Engineer: The target is a bacterial transcriptional regulator, and the site mixes greasy and aromatic side chains with polar and charged ones, including several arginines. How does a binder cover the nonpolar surface without burying charges that have no partner?

The target sequence is: MNKNDKLRACYQHCCLKYISNSFMTNQSLRERFRIPVKNAAVISRIIKETITEGLIKELDDKNRSRKFTKYIPYWA

The starting minibinder, 76 residues long, is: SDADELRRLLRRERRLFDAINDIIANRPAAGDVTPEAADDLRRTYAEQLQAEEEIRQFLAKHPDPELARIYRESQQ

Here is the predicted structure of the unmutated complex.
């Protein structure tokens, strides 16, 4: 997949989680792409780029831990 | 040939990826996903996951450097 395809796949996963009454997290996206935990930085970069492109956003909550950050589509 | 079969599987996966993008892009501007679009997304996404699994199984069954190269190029 090229870079745009990776961002779109992240967005697709985020949308699916949201319509299933759940939320995307770093872990759920890593599991979706079948990426080993040792390469978790790849997932973090994809998420940050997808936010920068305006496709997804962080769910507003009081928890400051990045490990538990929930993501939802921009239109949510 | 094994290469032709792999290319067929990759084309199917690409078509499903693009179809999901179209479903998401056609959502109403107001932001909510209709029940029909949600069902269509769930169904098409399940097909994409199956297509990815078929590719993984094919590559595992045919450990050929040429097939590995074809797969890597498709992911760029």
């Amino acid at each position: 997949m090229n870079k745009n395809d990776k961002l779109r796949a992240c967005y697709q996963h985020c949308c699916l989680k949201y319509i299933s009454n759940s939320f995307m997290t770093n872990q759920s996206l890593r599991e979706r792409f079948r990426i080993p935990v040792k390469n978790a930085a790849v997932i973090s970069r994809i998420i940050k780029e997808t936010i920068t492109e305006g496709l997804i956003k962080e769910l507003d909550d009081k928890n400051r831990s990045r490990k538990f950050t929930k993501y939802i589509p921009y239109w949510a | 040939s094994d290469a032709d079969e792999l290319r067929r599987l990759l084309r199917r996966e690409r078509r499903l990826f693009d179809a999901i993008n179209d479903i998401i892009a056609n959502r109403p501007a107001a932001g909510d996903v209709t029940p029909e679009a949600a069902d269509d997304l769930r169904r098409t996404y399940a097909e994409q996951l199956q297509a990815e699994e078929e590719i993984r199984q094919f590559l595992a069954k045919h450990p050929d450097p040429e097939l590995a190269r074809i797969y890597r190029e498709s992911q760029q």

Analyst: All structures and outcomes here are computed predictions, so real binding may differ. The binder's first helix lays F17, I20 and I24 along a target helix around Q12, while binder R14 pairs with target D5. Its second helix meets target L16, I19, R32 and R34, and its third reaches the target's amino terminus. Each mutant is made from the best design so far, the incumbent, and compared with it.

Engineer: Does N21G, in the first helix, make the binder stick better?

Analyst: Yes, it improves predicted binding, and this mutant becomes the incumbent. N21 hydrogen-bonds to target Q12, which glycine only grazes. Elsewhere, binder D18 gains a salt bridge with target R8, and binder Q75 a backbone hydrogen bond with target N2. Removing the side chain may let the helices settle together more comfortably.

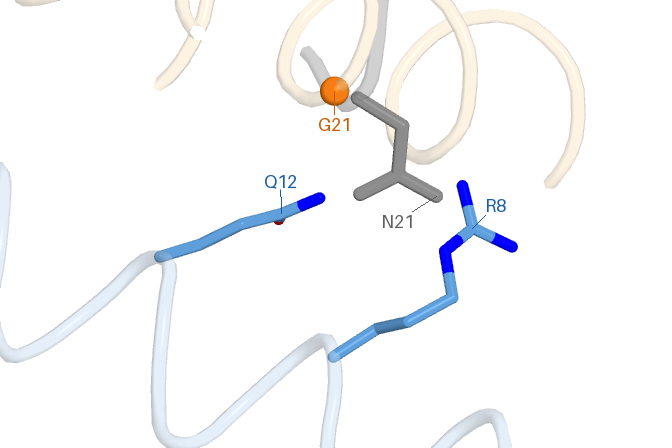
N21G beside target R8 and Q12, with the old side chain gray, the new residue orange and target residues blue. Here and below, any dashes link polar atoms that lie close in one sampled model; the description keeps to bonds found in a majority of the models.

Engineer: Is A38T, in the second helix, worth synthesizing for tighter binding?

Analyst: No, it is predicted to bind far worse. A38 sits at the edge of contact with target I19, and the mutant has no reliable bound arrangement. A branched, partly polar threonine may not fit there, though no contacts are available to confirm that.

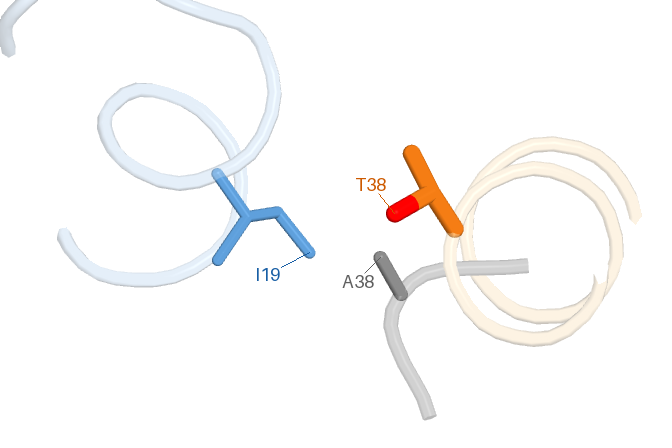
A38T near target I19.

Engineer: Is I20F expected to keep, gain or lose binding?

Analyst: It is expected to lose binding. I20 rests against target Q12, and phenylalanine also reaches C15 and L16. However, binder F17 loses target D5, binder I24 loses target Q12, and binder D18 gives up its salt bridge. The larger ring seems to make its contacts by displacing the rest of the first helix.

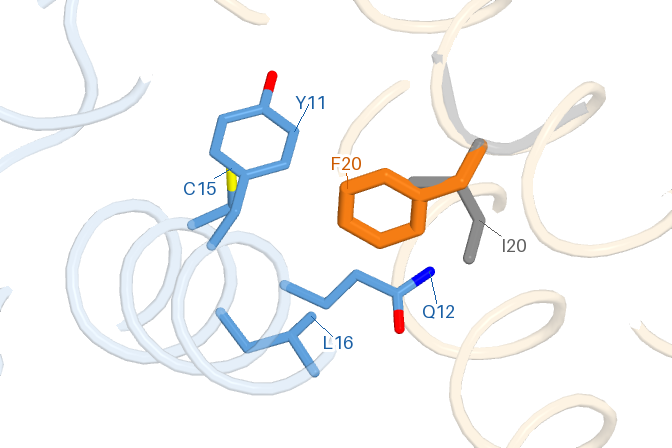
I20F with target Y11, Q12, C15 and L16, the old binder overlaid on the new pose.

Engineer: Suppose someone swaps in R14K. Is that an upgrade?

Analyst: No, a predicted downgrade. R14, in the first helix, forms a salt bridge with target D5 while lying near the positive target R8. Lysine loses the bridge but keeps the like-charged neighbor. Arginine's longer reach and forked tip probably matter as well as its charge.

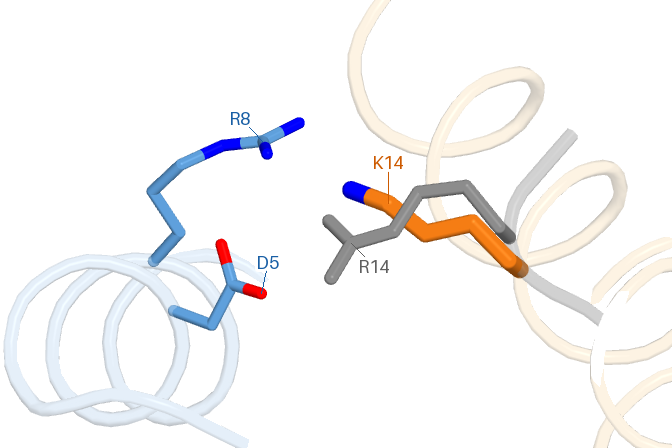
R14K with target D5 and R8.

Engineer: Would E52Y bind less well than the incumbent?

Analyst: Yes, far less well in the prediction. E52, in the second helix, forms a salt bridge with target R32, and with tyrosine the binder cannot be placed with confidence. Lost charge or added bulk could be responsible.

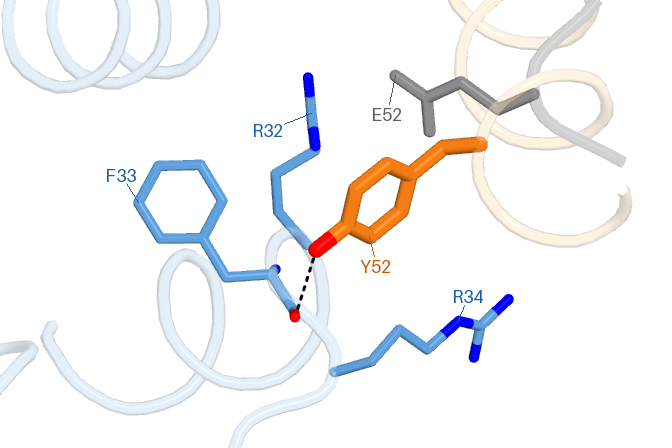
E52Y near target R32, F33 and R34.

Engineer: Where does R56K stand relative to the incumbent?

Analyst: Far behind in predicted binding. R56, further along the second helix, lies against target R34 despite their shared charge, and the lysine mutant finds no dependable pose. Arginines can stack their flat ends, but the contacts do not establish why so mild a mutation costs so much.

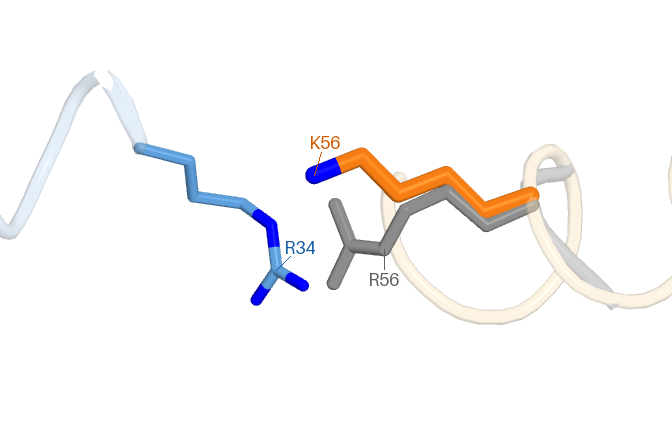
R56K near target R34, the mutant overlaid on the earlier design's pose.

Engineer: Does E52D make the binder stick better?

Analyst: No, it makes predicted binding much worse. Aspartate keeps the negative charge but is one carbon shorter, and the salt bridge to target R32 gives way to no lasting contact. Reach appears to matter in this incumbent.

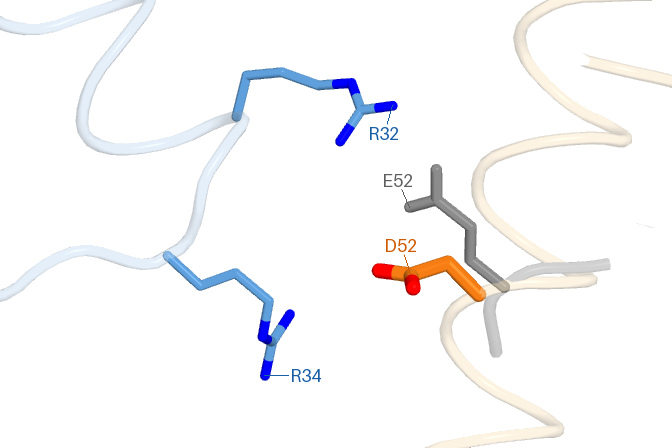
E52D with target R32 and R34.

Engineer: Is D18N, in the first helix, worth synthesizing?

Analyst: Yes, likely worth it: predicted binding improves greatly, and the mutation joins N21G in the incumbent. The salt bridge with target R8 becomes a neutral hydrogen bond. An amide may be cheaper to strip of water than a carboxylate, but that exchange alone does not explain the size of the gain.

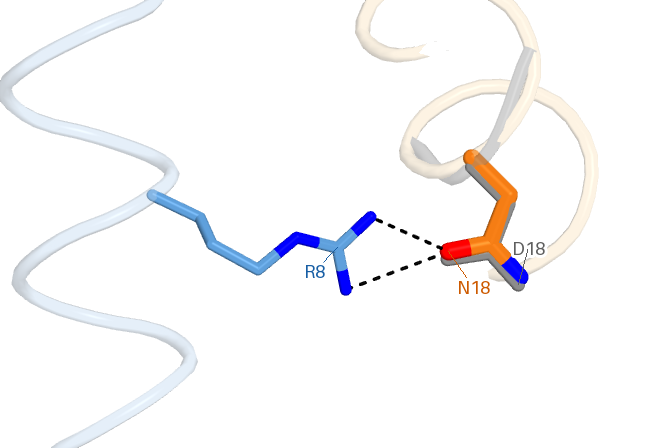
D18N beside target R8.

Engineer: Should R72E, in the third helix, keep, gain or lose binding?

Analyst: It is predicted to lose a great deal. Neither side chain makes a persistent target contact, although binder Y45 loses its packing against target H13. Reversing the charge might disturb the binder's own helices, but the contacts leave the cause unclear.

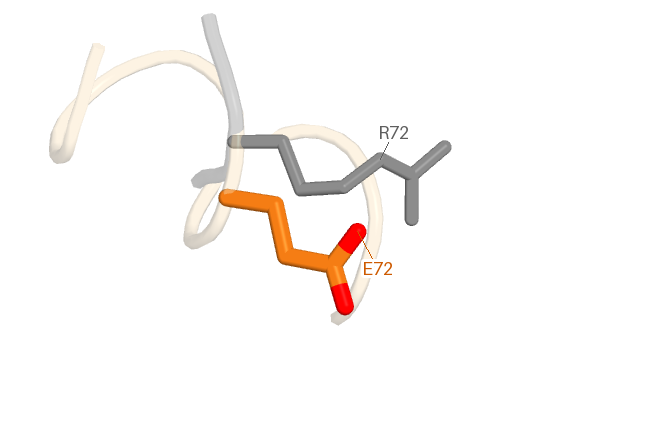
R72E, with no target residue close enough to draw.

Engineer: Would swapping in F17L be an upgrade?

Analyst: No, a computed downgrade. F17 spreads across target D5, R8, A9 and Q12. Leucine retains most of that, including the backbone hydrogen bond to Q12, but stops packing against Q12. Binder Q75 also loses its backbone bond to target N2. The broad ring probably covers this stretch of helix better.

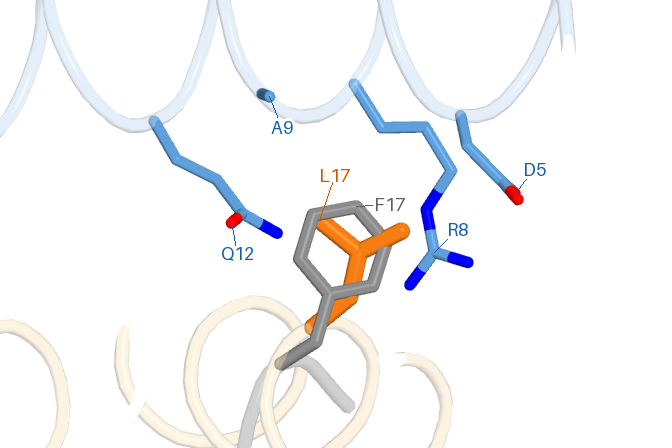
F17L against target D5, R8, A9 and Q12.

Engineer: Would P28L, at the end of the first helix, bind less well than the incumbent?

Analyst: No, it is predicted to bind better, and it is carried forward. Proline has no stable target contact, whereas leucine nestles against target I19 and W75. Binder A29 now touches W75 too, and binder R42 packs against I19 and hydrogen-bonds to its backbone. In exchange, binder R27 lets go of target Y74 and W75, and binder V33 of target I19. Better cover for this greasy patch plausibly drives the gain, perhaps helped by a backbone freed from proline's ring.

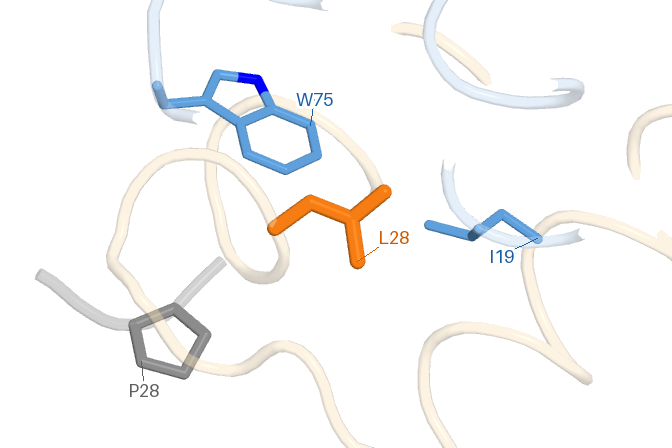
P28L with target I19 and W75, the old binder overlaid on the new pose.

Engineer: Where does N18F stand against this incumbent?

Analyst: Level in predicted binding, so asparagine stays. Its hydrogen bond to target R8 gives way to a glancing touch from the ring. Binder L41 picks up target C15 and binder Q75 packs against target M1, which may compensate, or the bond may contribute little here.

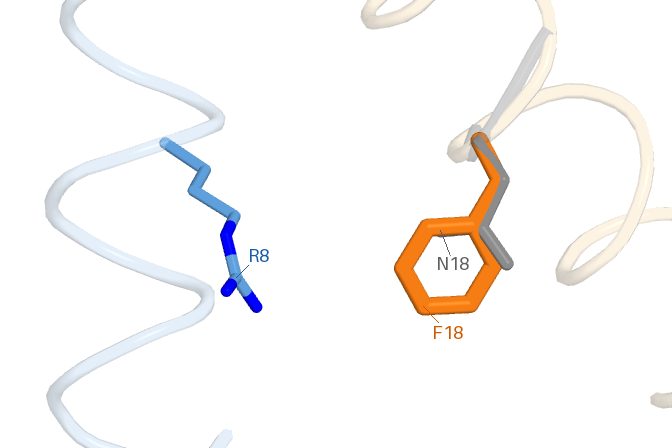
N18F beside target R8.

Engineer: Does E52D make the present incumbent stick better?

Analyst: No, predicted binding stays roughly where it is, and glutamate remains. Aspartate again loses the salt bridge to target R32, while binder L41 gains target C15. The same mutation is very costly before D18N and P28L are in place, so a firmer interface elsewhere may make this bridge dispensable.

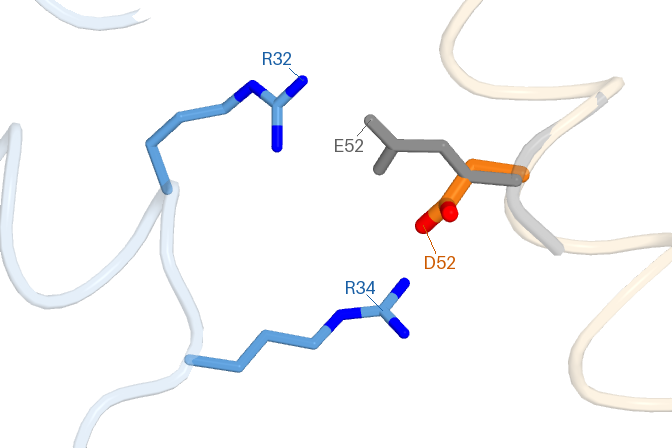
E52D in the later design, with target R32 and R34.

Engineer: Is L49E, in the second helix, worth synthesizing?

Analyst: Probably not; computed binding looks unchanged, and leucine stays. Packing against target R32 becomes a salt bridge with it, and binder L41 gains target C15. Arginine offers both a hydrocarbon stem and a charged tip, so the two ways of engaging it may be worth about the same.

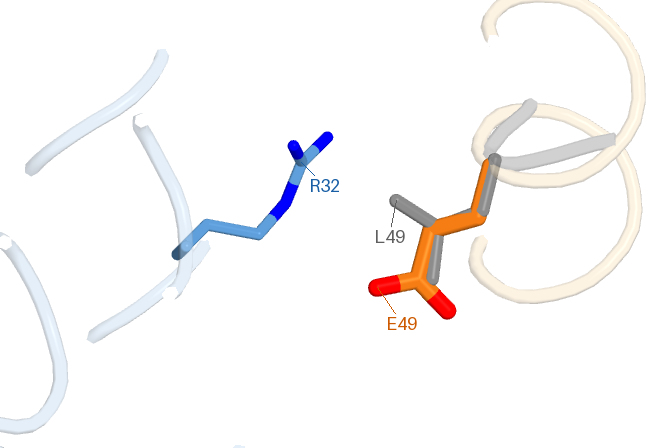
L49E beside target R32.

Engineer: Is E52P expected to keep, gain or lose binding?

Analyst: It is expected to lose heavily. In place of the complex with its salt bridge to target R32, no convincing arrangement emerges. Since aspartate drops that bridge harmlessly in this incumbent, the likelier cause is proline disrupting the second helix, as it cannot donate a backbone hydrogen bond.

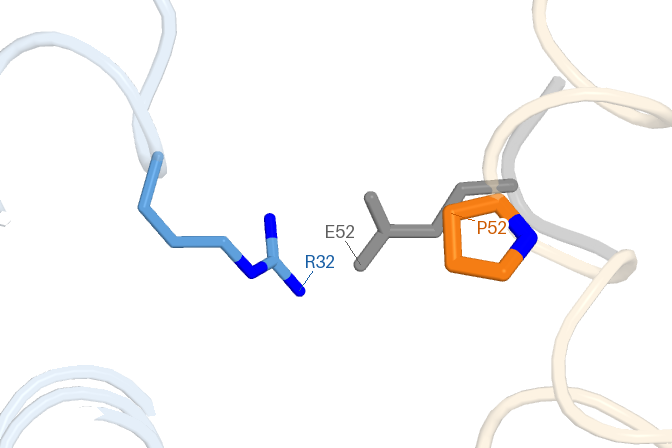
E52P near target R32, the mutant overlaid on the earlier design's pose.

Engineer: Suppose Q48W goes into that same helix. Is it an upgrade?

Analyst: No, more of a wash in the prediction, so it is left out. Glutamine hydrogen-bonds to target R32, whereas tryptophan packs against it. Aromatic rings make good partners for arginine, but here the new contact seems only to repay the lost bond.

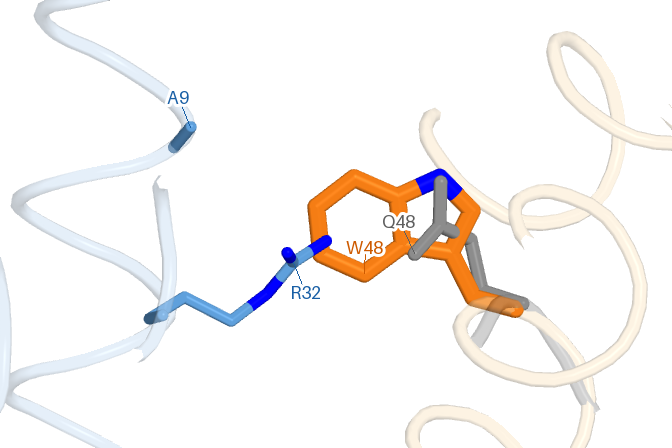
Q48W with target A9 and R32.

Engineer: Would N18D bind less well than the incumbent?

Analyst: No, it is modelled to bind about as well, and asparagine is retained. The hydrogen bond to target R8 reverts to a salt bridge, and binder L41 gains target C15. Asparagine's large earlier advantage therefore seems to fade once P28L is present.

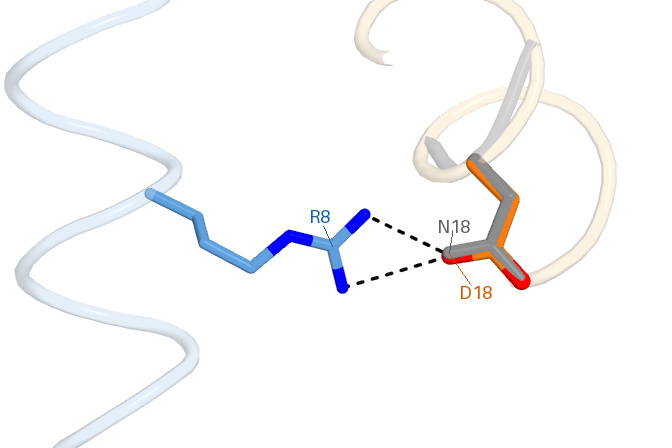
N18D beside target R8.

Engineer: Where does R56M stand?

Analyst: Level with the incumbent in predicted binding, so arginine stays. Methionine makes no lasting target contact, removing both the packing and the charge repulsion with target R34, and those effects may cancel. Arginine is thus not essential here. The R56K result comes from an earlier incumbent, so it does not directly compare lysine with methionine.

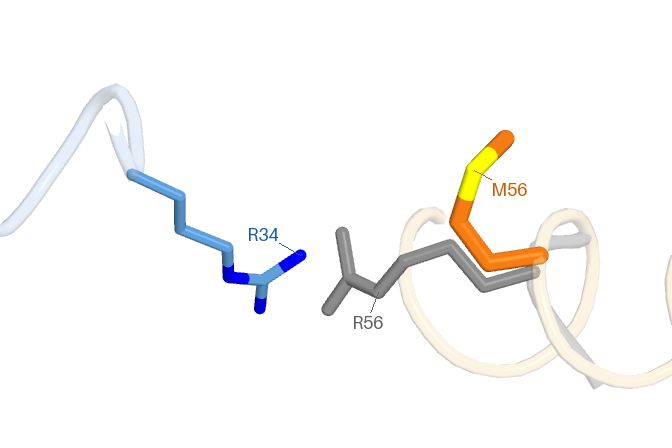
R56M near target R34.

Engineer: Does I20V make the binder stick better?

Analyst: No, expected binding is about the same, and isoleucine is kept. Valine still rests on target Q12, though binder R42 loses its hydrogen bond to the target I19 backbone and binder Y45 its packing on target R32. Taken with I20F, this suggests that the position tolerates trimming more readily than enlargement.

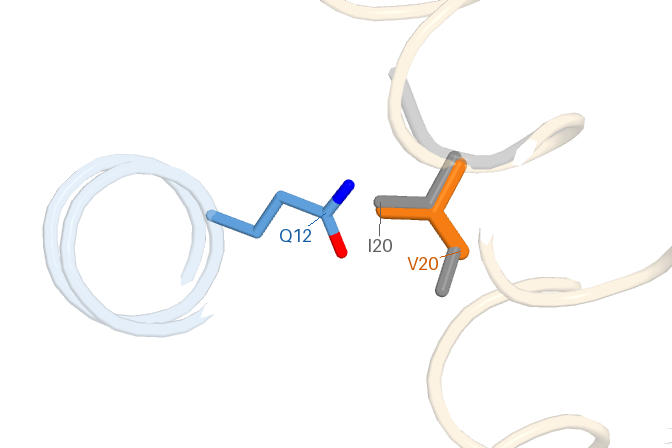
I20V against target Q12.

Engineer: Which design is best overall?

Analyst: The one carrying N21G, D18N and P28L. It is predicted to bind far better than the start, with a confidently modelled interface.

Its sequence is: SDADELRRLLRRERRLFNAIGDIIANRLAAGDVTPEAADDLRRTYAEQLQAEEEIRQFLAKHPDPELARIYRESQQ

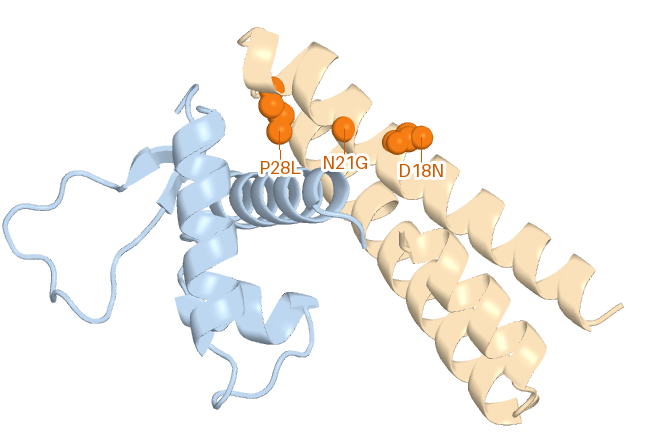
The whole final complex, with the target pale blue, the binder pale orange and side chains that differ from the start as orange spheres.

Engineer: What does this target want from a binder?

Analyst: The predictions favor a closely fitted, largely nonpolar face along the target helix. On the binder's first helix, that means a broad ring at 17, a modest aliphatic side chain at 20, glycine over asparagine at 21, and leucine at 28 to cover target I19 and W75. Arginine at binder position 14 reaches target D5 where lysine does not. Asparagine at 18 helps before leucine occupies 28, after which aspartate or phenylalanine serves about equally. Binder I24, L41, R42 and Y45 also carry the modelled interface, though no mutation tests them.

Around target R32 and R34, the best design accepts individual exchanges at binder positions 48, 49, 52 and 56 without predicted gain. Glutamate at 52 and arginine at 56 remain the cautious choices, because an earlier incumbent suffers badly when either changes. The predictions argue against phenylalanine at 20, threonine in place of the small alanine at 38, tyrosine or proline at 52, and charge reversal at 72. They also favor judging each mutation in the design that will carry it, since the same change can be decisive in one background and neutral in another.